The target is the NadR/Ttd14 AAA domain-containing protein from Flavobacteriaceae.

Target sequence: MHNLPKKYVITGAPGTGKTTLINLLKDTIPCMDEVSRRVIINEQENNSNGMPWEDINRFTELVFKLTSKELLNISTQICDRSLLDLEAYLTVANKPTPKYLQEFPYKEVYHKKVFFAPTWFDIYCKDAQRLQEFEYCLTLEKALLAQYIKKGFEIIMLPKTSASIRKKLILETIV

Starting binder sequence: MISFKSIYNSYNPMQQMIFLIALRRFRRLLRRSGLSLSDDDELDEEVVRSLQKVLRKTMFDFFTS

The predicted pose of the binder on its target:
Amino acid sequence: MHNLPKKYVITGAPGTGKTTLINLLKDTIPCMDEVSRRVIINEQENNSNGMPWEDINRFTELVFKLTSKELLNISTQICDRSLLDLEAYLTVANKPTPKYLQEFPYKEVYHKKVFFAPTWFDIYCKDAQRLQEFEYCLTLEKALLAQYIKKGFEIIMLPKTSASIRKKLILETIV
Amino acid sequence: MISFKSIYNSYNPMQQMIFLIALRRFRRLLRRSGLSLSDDDELDEEVVRSLQKVLRKTMFDFFTS
């Protein structure tokens, strides 16, 4: 294991403004993207089954390998999600955590403070389709929070506000 | 026999939640085509392929955002 500077994590359920925030932060500070999209696209192009809805164990291993490689970049200060998010996904899918995640040194790699983008009820209150999406996001949010708390991380809940204000808070915190 | 219910029951809890979202989207598409299928109705291959497209897009959106 390399002794790299600890990296901050920004995480949260889908639809929480995280992507907009990460894109805004990249103008100022080195960020690492989550790799899930690349993994899914590559598996589909190769007619392979490593998508989380087909083979979550293969998906998890592919994401783990690629993320672990990219975590070696000493310049990266902020990660869009962490490997601990994979444990949350497995929990929601009712699947066991593999040994390589059980043994991963989260506290040596990631900074103890984790920025969390909360799910916004106001976004989802329009109709039944939106309410189903909200329920899924809440389930994932709870699983994410439970994993980070269980591992001893300090959760900093981002305010439900503009990406610009969120960015300012994050940059002031990581000084 | 393949039905909405049998597909749902074959999934784990995470897949089930996303499937319900995808199914509601798919039913809106069916209604625009004049079709209404119940949870227990047998699905033909064309309907299954169409559902799979909606499901894959829905899951992709949730896992890549």

Every structure and outcome here is a computed prediction, not a laboratory measurement.

Trial 1. Might a binder carrying P13→L, R25→P, R28→L and F62→L be expected to bind the target more poorly?

Result: Yes, poorer binding is expected, and the model cannot place the variant with confidence. In the starting design, P13 touches target N94, R25 forms a salt bridge with target E133, R28 grazes target Q129, and F62 rests against target E133 and Y136. Proline at 25 removes the charge and may disrupt helix 2, though no edit can be blamed individually.

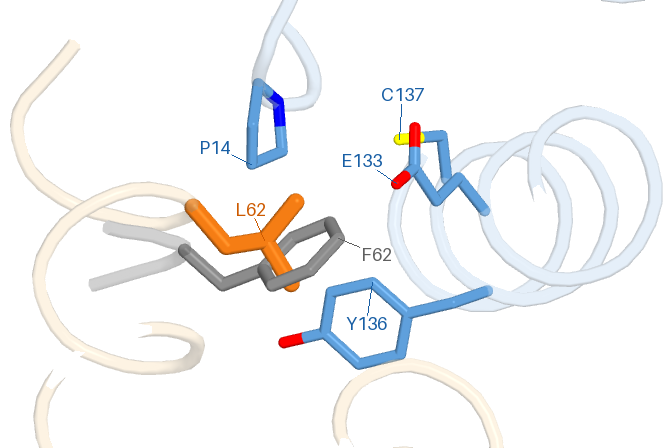
Binder F62→L, overlaid on the earlier pose near target P14, E133, Y136 and C137, with the old side chain gray, the new one orange and target residues blue. Here and below, any dashes link polar atoms that lie close in one sampled model; the text goes by what most predictions agree on, which may be fewer bonds.

Trial 2. Does M59→G improve or worsen predicted binding?

Result: It worsens it. M59, in the binder's helix 3, lies against target W53, and with glycine no reliable pose emerges. Glycine offers the tryptophan ring no side chain and tends to loosen helices, either of which could matter.

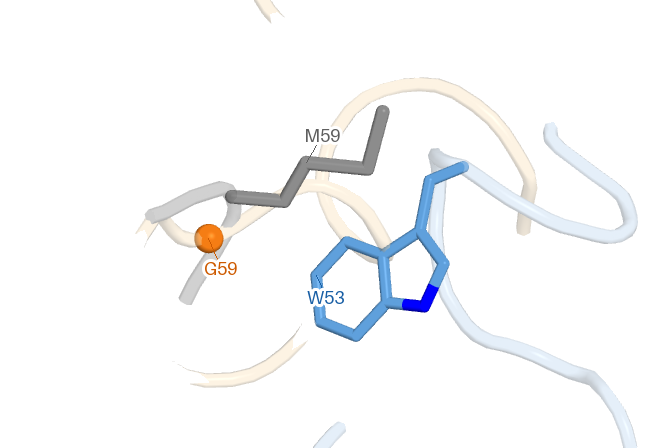
Binder M59→G, overlaid on the earlier pose beside target W53.

Trial 3. I21→V: keep or toss, binding-wise?

Result: Either, since predicted binding hardly moves. Valine preserves this helix 2 position's packing against target Q132 and E133 but loses a backbone hydrogen bond to target Q129, while binder M14 picks up target I56. The starting design remains the current lead.

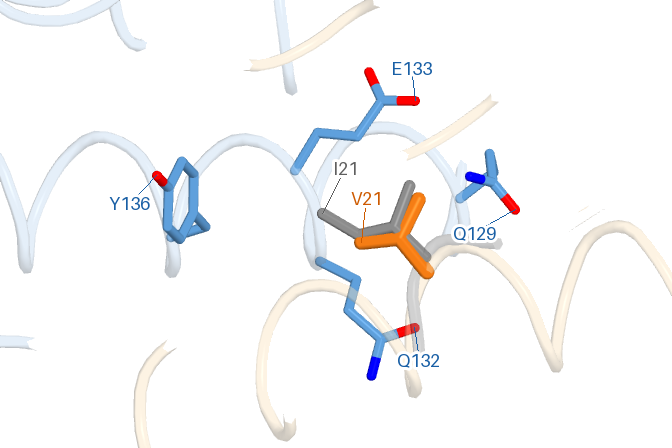
Binder I21→V among target Q129, Q132, E133 and Y136.

Trial 4. Is the M59→L variant expected to keep, gain or lose binding?

Result: It is expected to lose binding. Methionine's contact with target W53 gives way to an uncertain placement of the binder. Leucine is also hydrophobic and suits helices, so its branched shape may be at fault, but the contacts cannot settle this.

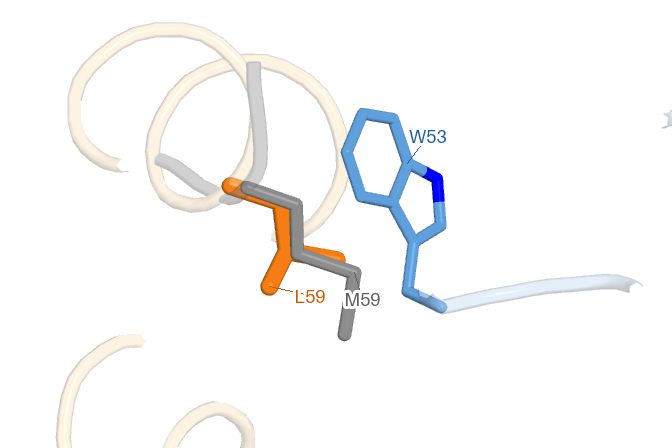
Binder M59→L beside target W53.

Trial 5. Does the F62→Y variant lose or gain predicted affinity relative to the current lead?

Result: Neither, so the lead stands. Tyrosine in helix 3 still meets target Y136 but no longer target E133, and binder M14 now also reaches Y136. The added hydroxyl brings no evident benefit.

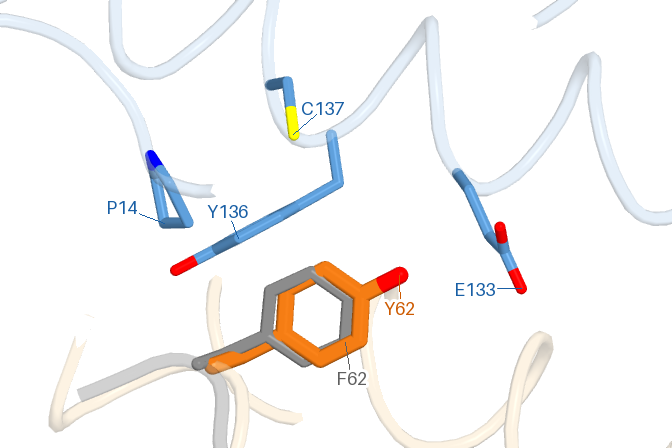
Binder F62→Y near target P14, E133, Y136 and C137.

Trial 6. If M59→I went into the binder, would the modelled complex be more or less stable?

Result: About equally stable, and the edit is not retained. Isoleucine takes over the contact with target W53. Binder Q15 and L55 also settle against that ring as F63 leaves it, and binder M14 gains target Y136. Isoleucine and leucine are the same size, so bulk alone cannot explain their different outcomes.

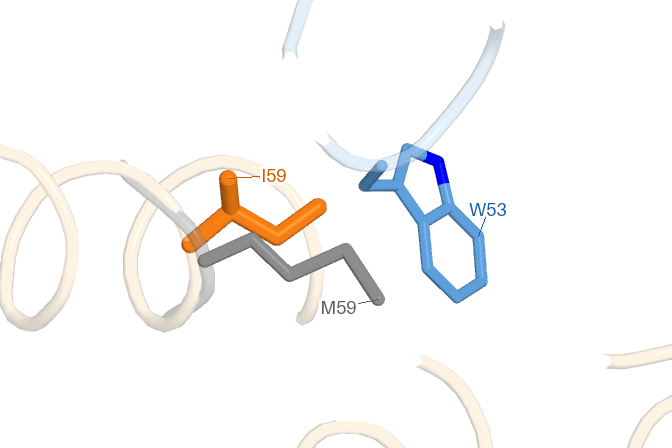
Binder M59→I beside target W53.

Trial 7. Might the M14→L variant be expected to bind more poorly?

Result: No, it is predicted to bind better and becomes the current lead. In helix 2, leucine keeps methionine's contacts with target Y89, V92 and A93 and adds Y136, although a backbone hydrogen bond to V92 goes. Binder P13 gains target A93 and the backbone of binder F63 bonds to target S36, while helix 3 gives up contacts with target I41, W53 and E133.

A less flexible hydrophobic side chain may suit this nonpolar patch. Reaching Y136 is probably not the whole explanation, because methionine does so in trials 5 and 6 without an advantage.

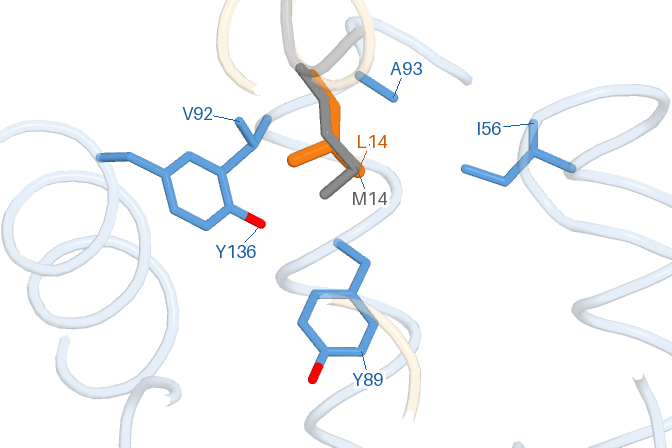
Binder M14→L among target I56, Y89, V92, A93 and Y136.

Trial 8. Does F63→L improve or worsen predicted binding?

Result: It improves it, and L63 joins L14 in the current lead. Near the end of helix 3, phenylalanine touches target P52 and makes a backbone hydrogen bond to target S36. Leucine drops that bond, keeps P52 and reaches target Y89. Binder F62 also regains target E133 and forms a backbone hydrogen bond with target Y136. The smaller side chain may let this end of the helix seat better.

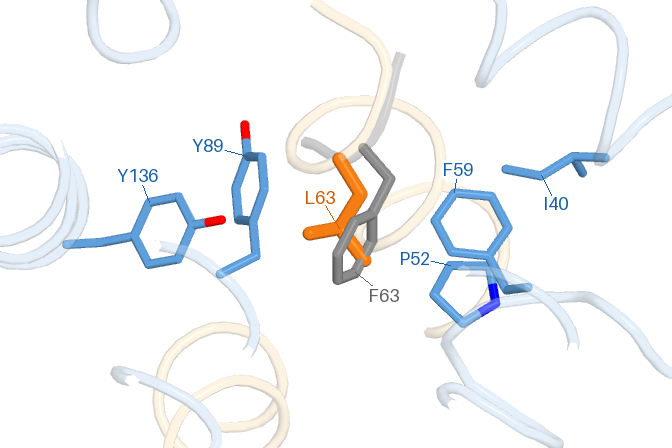
Binder F63→L near target I40, P52, F59, Y89 and Y136.

Trial 9. I21→V, now in a binder with L14 and L63: keep or toss?

Result: Toss, because predicted binding worsens. In the current lead, I21 touches target Y136 as well as Q132 and E133. The shorter valine misses Y136, and binder F62 loses its hydrogen bond to that residue. An edit that is neutral in trial 3 now has a cost, plausibly because isoleucine has a further contact to lose.

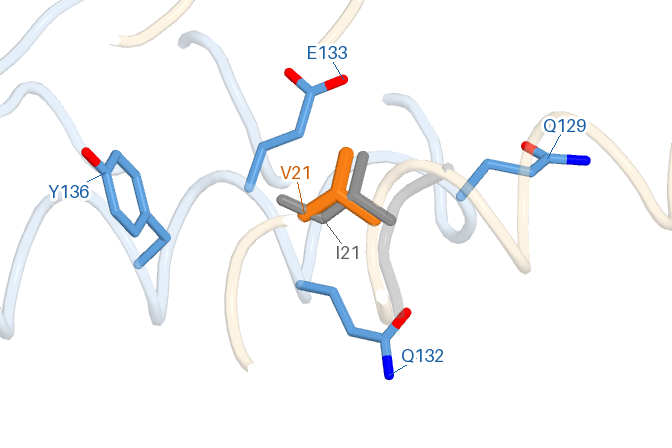
Binder I21→V beside target Q129, Q132, E133 and Y136.

Trial 10. Is the M17→L variant expected to keep, gain or lose binding?

Result: It is expected to keep it, leaving the lead unchanged. Both side chains reach from helix 2 to target Y136 and T139, so either seems to supply enough nonpolar surface. Binder L14 recovers the backbone hydrogen bond to target V92, with no clear payoff.

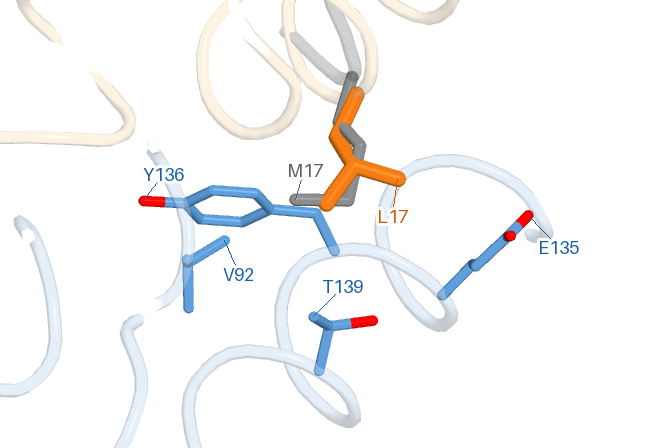
Binder M17→L near target V92, E135, Y136 and T139.

Trial 11. Does the F62→Q variant lose or gain predicted affinity?

Result: Neither, and F62 stays. Glutamine gives up target E133 but retains both the packing and the backbone hydrogen bond with target Y136. An aromatic ring appears dispensable here when that contact survives.

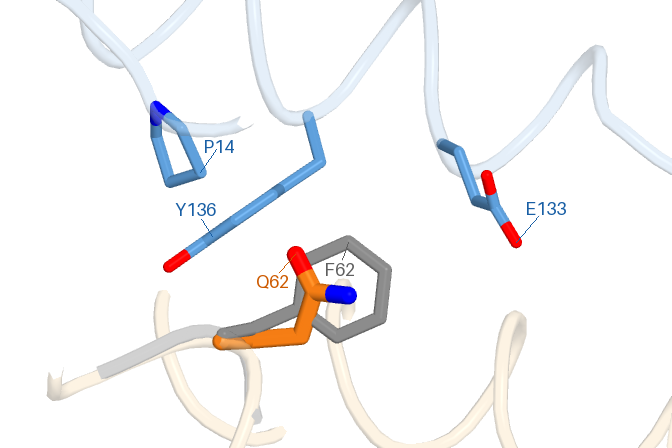
Binder F62→Q near target P14, E133 and Y136.

Trial 12. With L20→N in the binder, would the modelled complex be more or less stable?

Result: About equally stable, so the lead is unchanged. Leucine and asparagine both only brush target Q132. This helix 2 position sits at the edge of the interface, which probably explains why a polar replacement matters little.

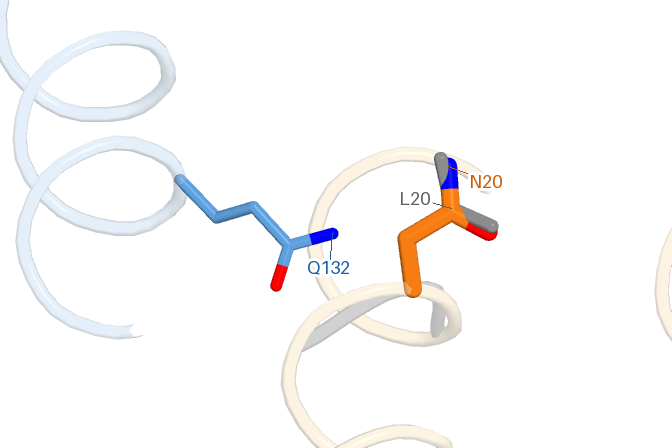
Binder L20→N beside target Q132.

Trial 13. Might a variant with P13→V, I18→S, R24→H and T64→K be expected to bind more poorly?

Result: Yes, far poorer binding is expected, with no dependable pose. In the current lead, P13 meets target A93 and N94, and I18 meets target Y136. R24 lies along target A128 and Q129 and hydrogen-bonds to Q132, while T64 touches target S36 and R37. Serine would remove nonpolar cover from Y136, and lysine would put a positive charge near R37. Both are plausible costs, but neither is tested alone.

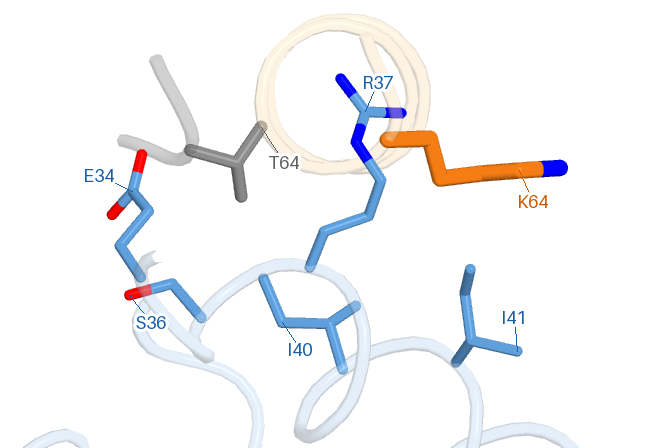
Binder T64→K, overlaid on the earlier pose near target E34, S36, R37, I40 and I41.

Trial 14. Does I21→S improve or worsen predicted binding?

Result: It worsens it greatly. Serine forms hydrogen bonds with target Q129 and still touches Y136, but abandons Q132 and E133. Binder L14 and I18 both come away from Y136, and binder Q15 loses its bond to the backbone of target P52, although binder F62 gains target L140. The new polar bonds apparently cannot replace the packing that isoleucine supports.

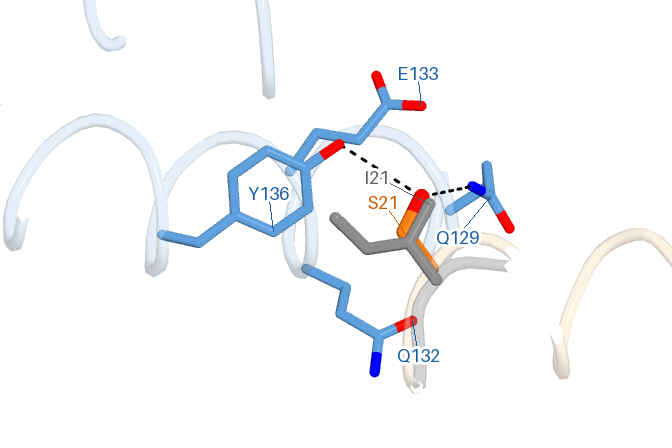
Binder I21→S among target Q129, Q132, E133 and Y136.

Trial 15. R24→S: keep or toss, binding-wise?

Result: Either, as predicted binding is similar, and the lead retains R24. Serine still touches target Q129 but loses the contact with A128 and the hydrogen bond to Q132. One turn along helix 2, binder R28 forms a hydrogen bond with Q129, which may compensate.

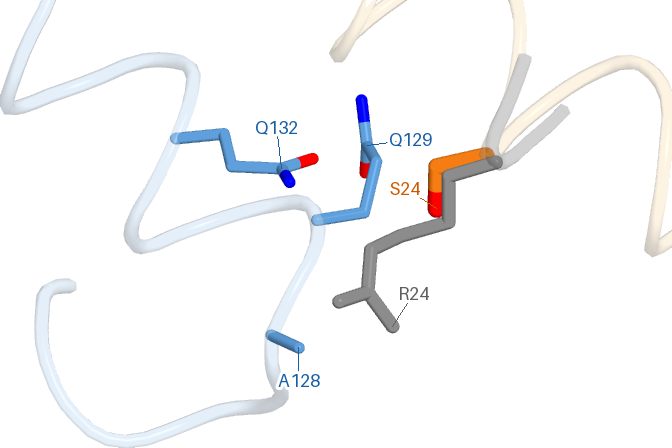
Binder R24→S beside target A128, Q129 and Q132.

Trial 16. Is a variant with R28→M, R56→P, M59→Q and S65→Y expected to keep, gain or lose binding?

Result: It is expected to lose a great deal, and its position on the target becomes uncertain. In the current lead, R28 skims target Q129, R56 and M59 flank target W53, and the backbone of terminal S65 bonds to target E34 and R81. Proline could distort helix 3 just where glutamine makes the W53 contact more polar, but the effects cannot be separated.

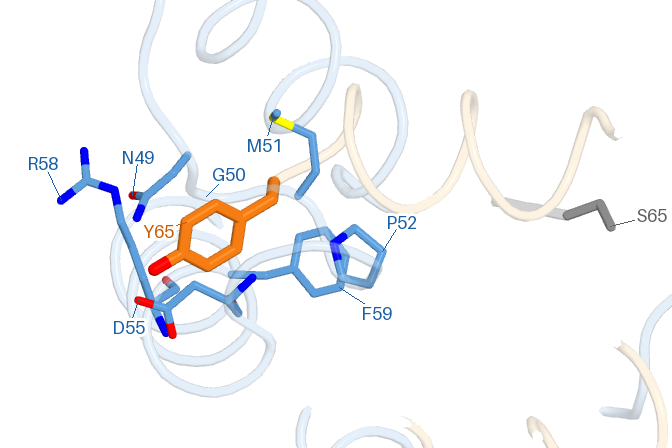
Binder S65→Y, overlaid on the earlier pose near target residues including M51, P52, D55 and F59.

Trial 17. Does a variant with S3→T, Q15→I, F26→V and M59→A lose or gain predicted affinity?

Result: It gains predicted affinity, and all four edits enter the current lead. Positions 3 and 26 make no consistent target contact before or after. In helix 2, Q15's hydrogen bond to the backbone of target P52 is replaced by isoleucine packing against P52 and W53, and alanine at 59 still touches W53. Binder F60 trades target W53 for I41, F62 loses its bond to target Y136, and L63 leaves target Y89.

Isoleucine may cover the proline and tryptophan rings well while alanine leaves it room, but no edit can take the credit alone.

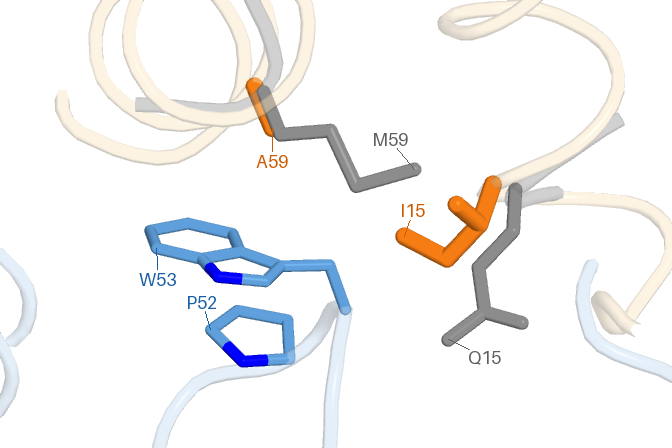
Binder Q15→I and M59→A beside target P52 and W53.

Trial 18. If L14→P, L20→R, F60→L and F62→M went into the binder, would the modelled complex be more or less stable?

Result: Much less stable, so the lead stands. Proline at 14 keeps target V92 and A93 and gains Y89, but loses Y136. Leucine at 60 keeps target R37 and I40 but not I41, and methionine at 62 keeps target E133 and Y136 but not the target's P14. Binder P13 and I15 also lose target N94 and P52, respectively.

R20 gains a salt bridge with target E135, and binder M17, I21 and L63 pick up target E135, Q129 and W53, respectively. These gains apparently cannot offset the lost packing or possible strain from proline in helix 2, though the cause is not isolated.

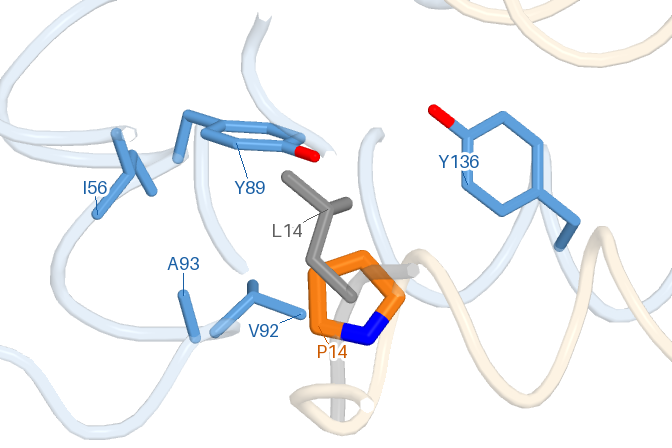
Binder L14→P among target I56, Y89, V92, A93 and Y136.

The best design overall comes from trial 17 and carries S3→T, M14→L, Q15→I, F26→V, M59→A and F63→L. It is predicted to bind far better than the starting design, with a confidently modelled interface.

Final binder sequence: MITFKSIYNSYNPLIQMIFLIALRRVRRLLRRSGLSLSDDDELDEEVVRSLQKVLRKTAFDFLTS

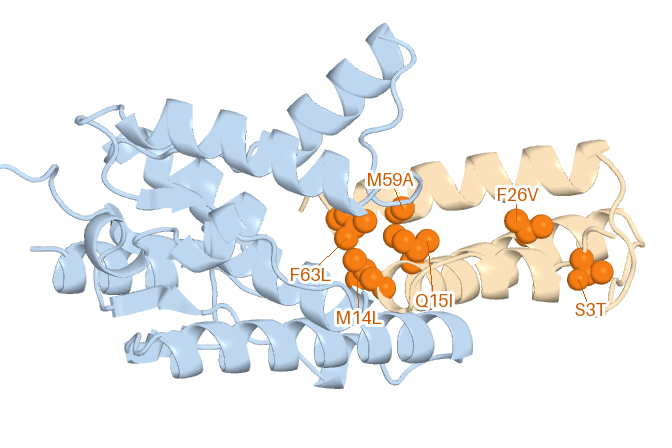
The whole final complex, with the target pale blue, the binder pale orange and the side chains that differ from the start as orange spheres.

The predictions favor a binder whose helices 2 and 3 present nonpolar side chains around target Y136 and the P52 and W53 pair. The best-supported choices are leucine at 14 against target V92, A93 and Y136, isoleucine at 21 against target Q132 and E133, and leucine at 63 against target P52. Binder M17, I18 and F62 complete the cover of Y136. Isoleucine at 15 and alanine at 59 suit W53, though only as part of a combined change. Binder F60 against target R37, I40 and I41, and the salt bridge from R25 to target E133, persist in the best design but are never tested alone.

The predictions allow some freedom: leucine at 17, asparagine at 20, serine at 24, and tyrosine or glutamine at 62. They disfavor shrinking position 21, especially to serine, and placing glycine or leucine at 59. Every variant that adds a proline within a helix also fares worse, though always alongside other edits. Overall, they favor preserving close nonpolar packing over trading it for a new hydrogen bond or salt bridge.